A binder for this site on a bacterial DUF5615 domain-containing protein faces a mixed surface, where isoleucine, valine and proline lie among glutamates, an arginine and other polar side chains. The chemical problem is to cover the nonpolar groups without leaving their polar neighbours stripped of water and unpaired.

Target sequence: MKILLDECTPHILKQRLPGFQITTVQELGWTGIKNGELLARAEKQFDVFITTDKNLRYQQNLSGRKLAIIELPTNEVPIVASLAPAIQDALATINAGDFVEIPLP

The starting design is a minibinder of 68 residues: SDYDFYYGTYRGPESPYFKKMEEILENPENGMEKARRLRREIRRRKGMSKEERRFFDRSERLLFAALA

Modelled complex:
């Protein structure tokens, strides 16, 4: 399972989700790419896309995509760190093309 | 704003602020003292907008709560 972190997704998740293969858009040089192109690239190389962009679902046609998406409720580092168990649980049950919202604690 | 989203040195995962918070949360020995030092560093910063000050005040509270 290959995971991509969107540009604003806190990188603390690399440390808090040990045993997962996590890449960031910064590592790939994909910063600043518009959402439609970003999702198209991500679908070719990744299984899960983790984002804090709450508008993505409403701006993009996600129907028919293989890429699963996890939407975080915030980019606040301490909150996202505390959500790691909930994110891990979502990853354990997520299927291709799923859209999963993680609620605030 | 687009500036805050792309170049938000205080809000993005590449910002020095977020990196320091991540370090404190992952190395919690003396975490409260490290968090107090970070708060002092931020409060010395001049020219903050009202929105920036609110962000840092909230972020500081969350950091202290996580370390308690």
């Amino acid at each position: 399972m290959k995971i991509l972190l969107d540009e604003c997704t806190p990188h603390i998740l690399k440390q808090r989700l040990p045993g997962f293969q996590i890449t960031t858009v910064q590592e790939l040089g994909w910063t600043g790419i518009k959402n439609g192109e970003l999702l198209a690239r991500a679908e070719k190389q990744f299984d899960v896309f983790i984002t804090t962009d709450k508008n993505l679902r409403y701006q993009q046609n996600l129907s028919g995509r293989k890429l699963a998406i996890i939407e975080l409720p915030t980019n606040e580092v301490p909150i996202v760190a505390s959500l790691a168990p909930a994110i891990q649980d979502a990853l354990a049950t997520i299927n291709a093309g799923d859209f999963v919202e993680i609620p605030l604690p | 704003s687009d500036y805050d989203f792309y170049y938000g040195t205080y809000r993005g995962p590449e910002s020095p602020y977020f990196k320091k918070m991540e370090e404190i949360l992952e190395n919690p020995e003396n975490g409260m003292e490290k968090a107090r030092r970070l708060r002092r560093e931020i409060r010395r910063r001049k020219g903050m907008s009202k929105e920036e000050r609110r962000f840092f005040d909230r972020s500081e509270r969350l950091l202290f709560a996580a370390l308690a």

Every structure and binding outcome here comes from computation, with no experimental measurement behind it. All substitutions are in the binder.

The first mutant changes F to Q at position 18 and M to Q at position 21, and is predicted to weaken binding. In the starting helix 1, both residues lie against target V77, and M21 also meets target P78. The mutant cannot be placed reliably on the target. Lost nonpolar contact is a possible cause, but neither substitution is tested alone. The start remains the running best.

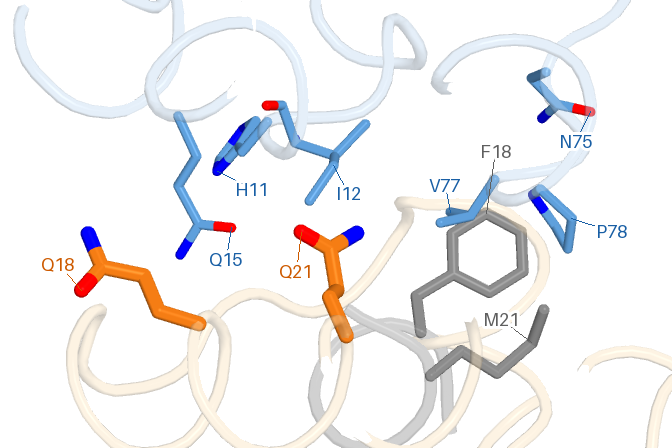
Substitutions at positions 18 and 21 near target V77 and P78, with old side chains gray, new ones orange and target residues blue. Each close-up shows one of several predicted models, with close polar atoms joined by dashes; the text counts only contacts that most of the models share.

Changing E to Y at position 22, L to Y at position 25 and E to Y at position 26 is predicted to diminish binding sharply. All three original helix 1 residues touch target I12. Binder E22 also hydrogen-bonds to its backbone, and binder E26 forms a salt bridge with target R16. The tyrosines remove those charges and may crowd the helix face. No dependable pose emerges, and they are dropped.

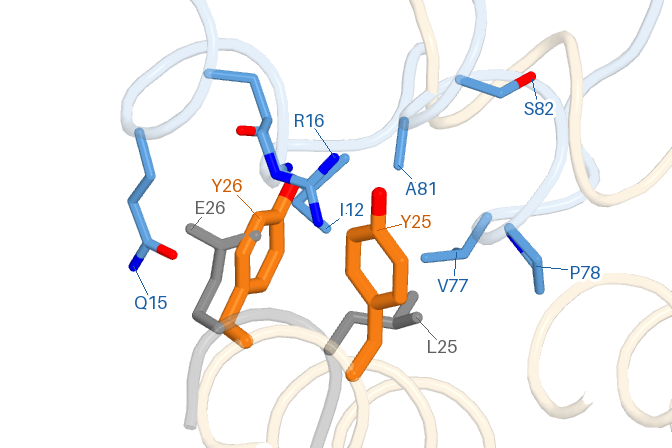
Tyrosines at positions 25 and 26, overlaid on the earlier pose near target I12, Q15 and R16.

Combining M to Q at position 21, R to E at position 44 and S to Q at position 59 is predicted to strengthen binding. In helix 3, S59 only grazes target E76, whereas the longer glutamine hydrogen-bonds to it. Binder Q21 keeps methionine's contacts with target V77 and P78, and binder E22 gains contact with that valine. Position 44, in helix 2, has no stable partner either way. The new hydrogen bond plausibly contributes, and all three substitutions enter the running best.

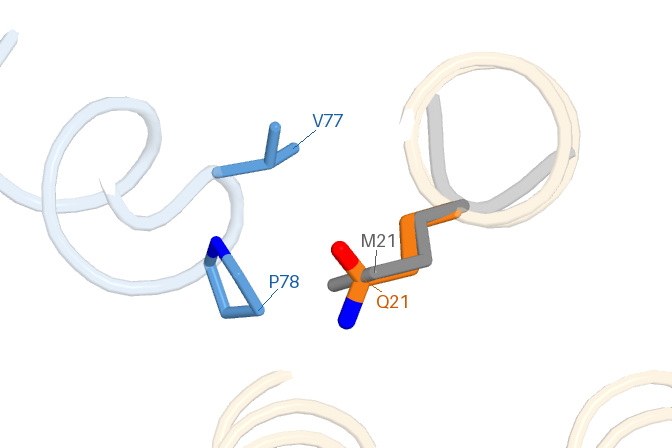
M to Q at position 21, beside target V77 and P78.

A mutant with Y to F at position 10, F to H at position 18 and R to V at position 58 is predicted to weaken binding greatly. Loop residue Y10 has no lasting target contact here, but binder F18 touches target V77, and R58 in helix 3 pairs with target E76. Valine cannot replace that salt bridge, which may explain why the mutant finds no convincing pose. It is set aside.

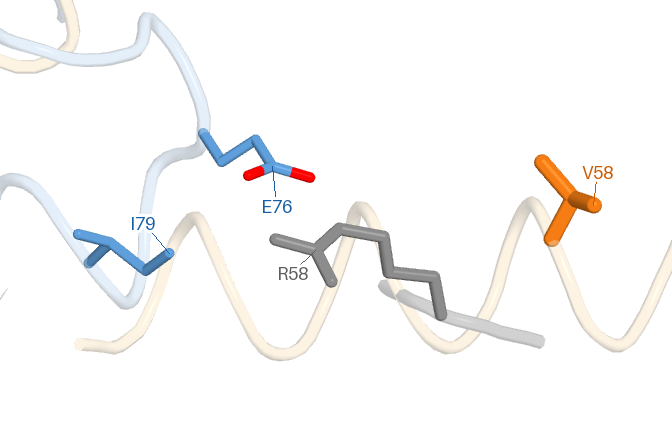
R to V at position 58, overlaid on the earlier pose near target E76 and I79.

Pairing Q to F at position 21 with E to G at position 44 is predicted to diminish binding severely, so neither is kept. The ring may fit poorly where glutamine meets target V77 and P78, while glycine could loosen helix 2. Without a reliable bound structure, both remain guesses.

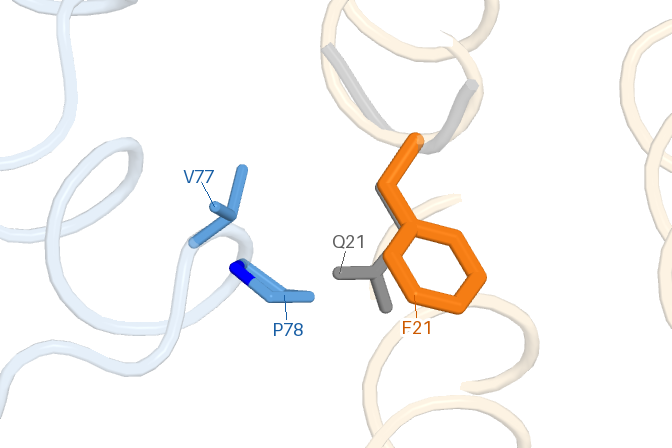
Q to F at position 21, with target V77 and P78.

Next come E to Q at position 14, D to E at position 57 and Q to R at position 59, a set predicted to weaken binding greatly. In the running best, loop residue E14 touches target Q26, binder D57 has no steady partner, and binder Q59 hydrogen-bonds to target E76. Arginine might seem a natural match for that glutamate, yet this combination yields no trustworthy pose and is dropped.

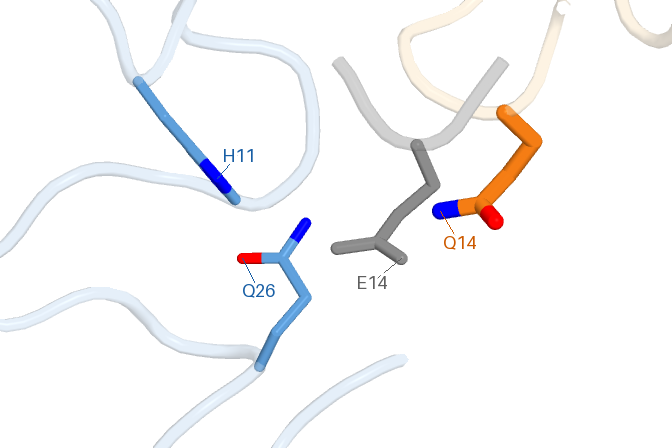
E to Q at position 14, overlaid on the earlier pose near target H11 and Q26.

Within helix 3, changing R to N at position 58 and L to Y at position 63 is predicted to diminish binding sharply. Asparagine lacks the charge and reach with which arginine engages target E76, and tyrosine adds bulk where leucine just brushes target P78. Either could account for the uncertain placement, and neither is retained.

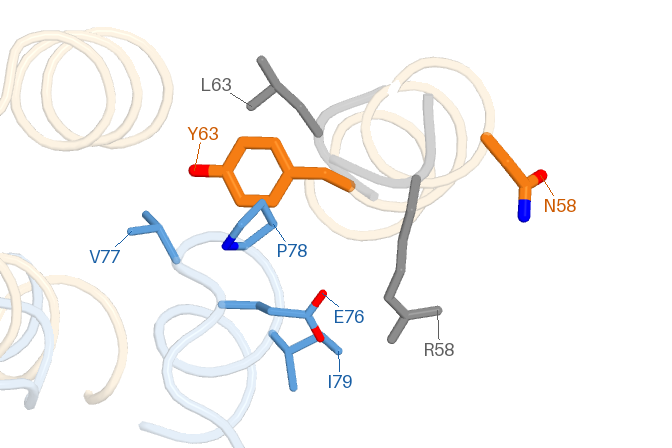
Substitutions at positions 58 and 63, overlaid on the earlier pose near target E76 and P78.

The mutant carrying P to V at position 13, E to H at position 22 and L to F at position 62 is predicted to weaken binding severely. Loop residue P13 normally rests on target C8, P10 and H11, binder E22 bonds to the backbone of target I12, and binder L62 fits against target E76, P78 and I79. With several patches altered and no clear pose, the cause is unresolved. The running best stands.

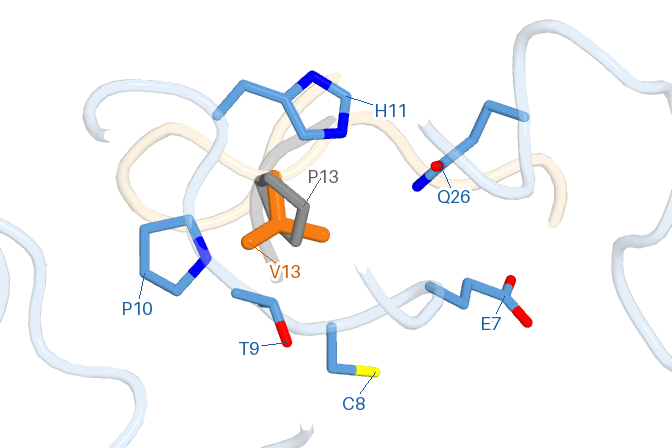
P to V at position 13, with target C8, P10 and H11.

Together, R to Y at position 11, E to D at position 22 and L to F at position 62 are predicted to diminish binding greatly. Loop residue R11 has no stable contact at this stage. Aspartate may be too short to reach the backbone of target I12, and phenylalanine too bulky for leucine's place by target P78 and I79. No reliable pose is available to check either idea, and the set is discarded.

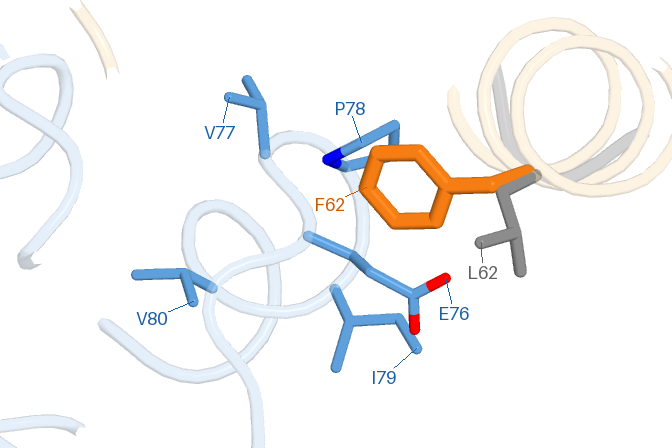
L to F at position 62, overlaid on the earlier pose near target E76, P78 and I79.

Changing E to Y at position 14, S to A at position 15 and E to A at position 60 is predicted to boost binding greatly. None of the new side chains holds a steady target contact, and position 14 leaves target Q26. Instead, the binder shifts. Its Y10 now lies against target P10 and H11 and hydrogen-bonds to the histidine's backbone, while its P13 releases target C8 and H11 and its F18 releases target V77. The alanines may stabilize helices 1 and 3, but the contacts do not reveal what causes the shift. This mutant becomes the running best.

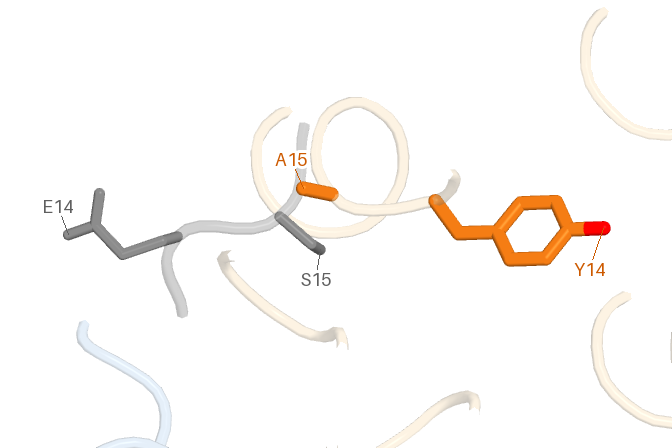
Substitutions at positions 14 and 15, with the old binder overlaid on the new pose and no target residue close enough to draw.

Introducing Y to E at position 6, R to V at position 58 and Q to H at position 59 is predicted to weaken binding sharply. All three original residues engage target E76, with loop residue Y6 also touching target N75. Removing a positive partner while adding a negative charge nearby probably disfavors this patch. The mutant lacks a dependable pose and is dropped.

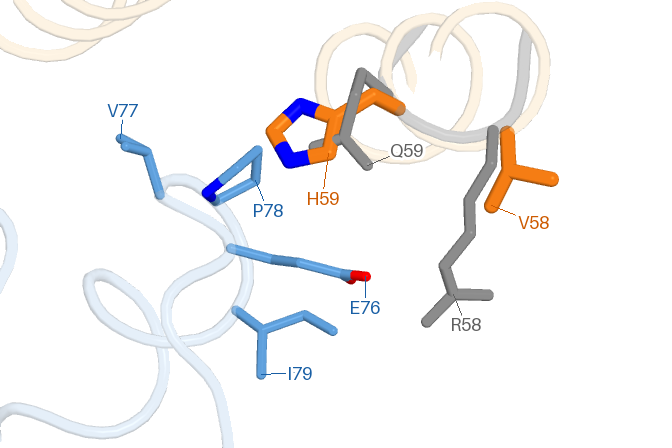
Substitutions at positions 58 and 59, with target E76 through I79.

A combination of Y to K at position 10, R to Y at position 11 and R to M at position 58 is predicted to diminish binding severely. Binder R11 by now forms a salt bridge with target E7, as binder R58 does with target E76. Losing both charges, along with the ring against target P10 and H11, could explain the lack of a settled pose. The running best is unchanged.

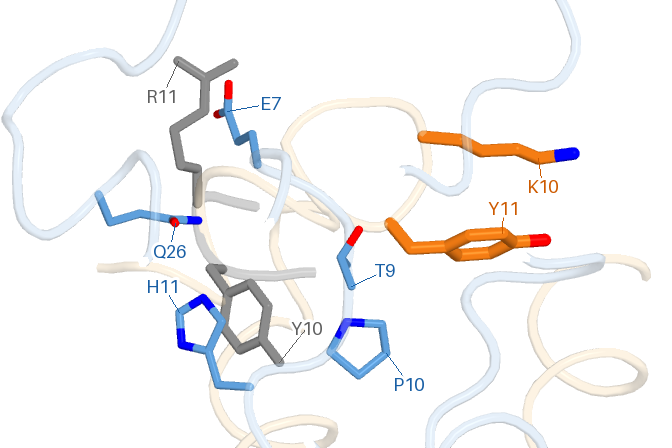
Substitutions at positions 10 and 11, overlaid on the earlier pose near target E7, P10 and H11.

With Y to N at position 10, Q to I at position 21 and L to F at position 25, the next mutant is predicted to weaken binding greatly. Binder Q21 and L25 both touch target V77 and P78, where branched isoleucine or a rigid ring may fit badly despite being nonpolar. Asparagine also offers less surface to target P10 and H11. Placement is uncertain, and nothing is carried forward.

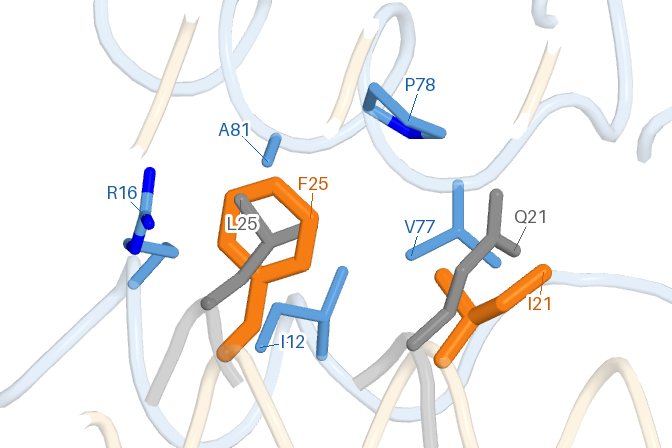
Substitutions at positions 21 and 25, with target R16, V77 and P78.

Changing F to Q at position 18 and D to E at position 57 is predicted to strengthen binding. Binder F18 has already left target V77, which glutamine only skims, and position 57 remains without a steady partner. Elsewhere, binder Y7 gains contact with target N75 and a hydrogen bond to the backbone of target V77, while target P78 trades binder Q21 for binder L63. The benefit therefore looks indirect. Both substitutions join the running best despite appearing in earlier rejected mutants, a reminder that a group's outcome need not apply to each member.

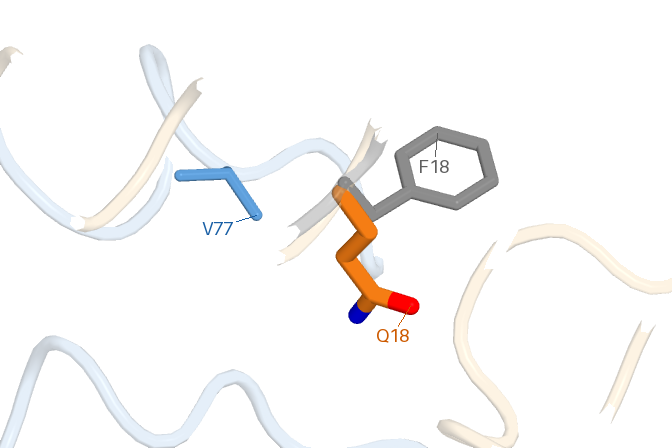
F to Q at position 18, beside target V77.

The set of Y to R at position 10, E to H at position 26 and L to Y at position 62 is predicted to diminish binding sharply. It replaces the ring against target P10 and H11, the glutamate against target I12 and Q15, and the leucine against target E76, P78 and I79. Any of these might spoil the fit, and no credible pose distinguishes them. The set is discarded.

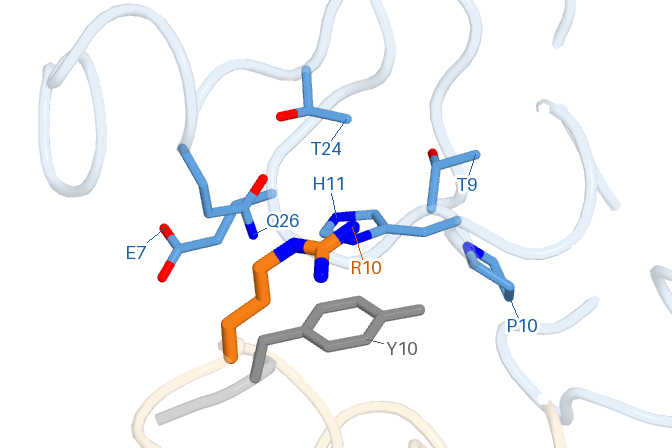
Y to R at position 10, overlaid on the earlier pose near target P10 and H11.

Combining G to A at position 8 with Q to R at position 21 is predicted to weaken binding greatly. The loop glycine lightly touches target E7, C8 and N75, where even a methyl group might crowd or restrict the backbone. Arginine would bring a long, charged side chain beside nonpolar target V77. The mutant has no reliable pose and is not kept.

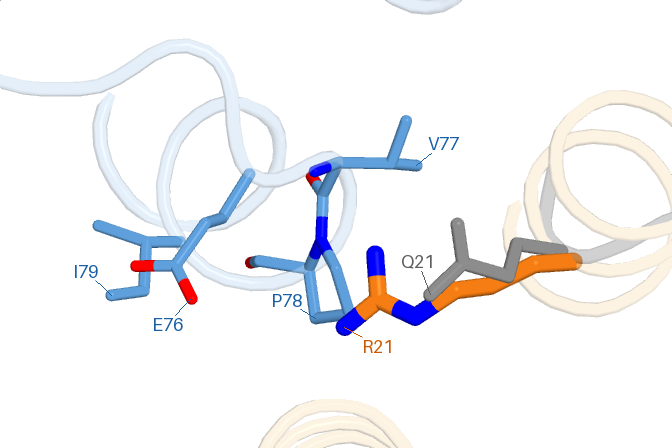
Q to R at position 21, overlaid on the earlier pose near target V77 and P78.

The overall best carries Y14, A15, Q18, Q21, E44, E57, Q59 and A60, and is predicted to bind far more strongly than the start, with a confidently modelled interface.

Final sequence: SDYDFYYGTYRGPYAPYQKKQEEILENPENGMEKARRLRREIRERKGMSKEERRFFERQARLLFAALA

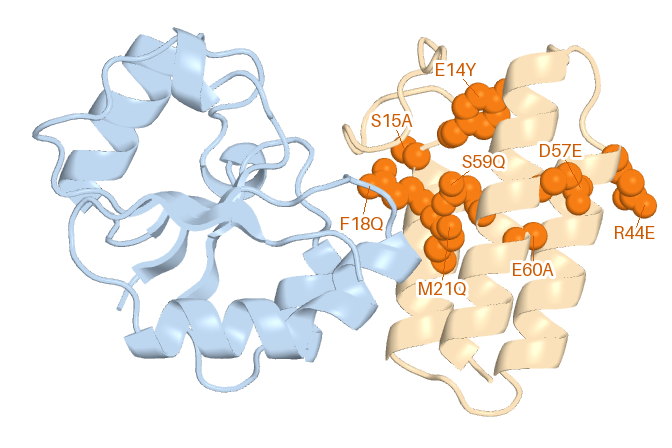
The final complex, with the target pale blue, the binder pale orange and side chains that differ from the start as orange spheres.

The predictions favor a binder that combines modest nonpolar packing with well-placed polar partners. In its loop, that means tyrosines at positions 7 and 10, which pack and hydrogen-bond around target N75 and V77 and target P10 and H11 respectively, and arginine at 11 for target E7. In helix 1, glutamine at 21 and leucine at 25 cover target V77, while glutamates at 22 and 26 meet target I12. In helix 3, arginine at 58 and glutamine at 59 pair with target E76, and leucines at 62 and 63 cover target P78.

Because the substitutions come in groups, rules for single positions remain inferences. The predictions favor keeping these contacts while varying their surroundings, such as positions 14, 15, 18, 57 and 60. They disfavor combinations that remove the positive charge at binder position 58, replace binder Y10 or E22, or put aromatic bulk at positions 21, 25, 62 or 63.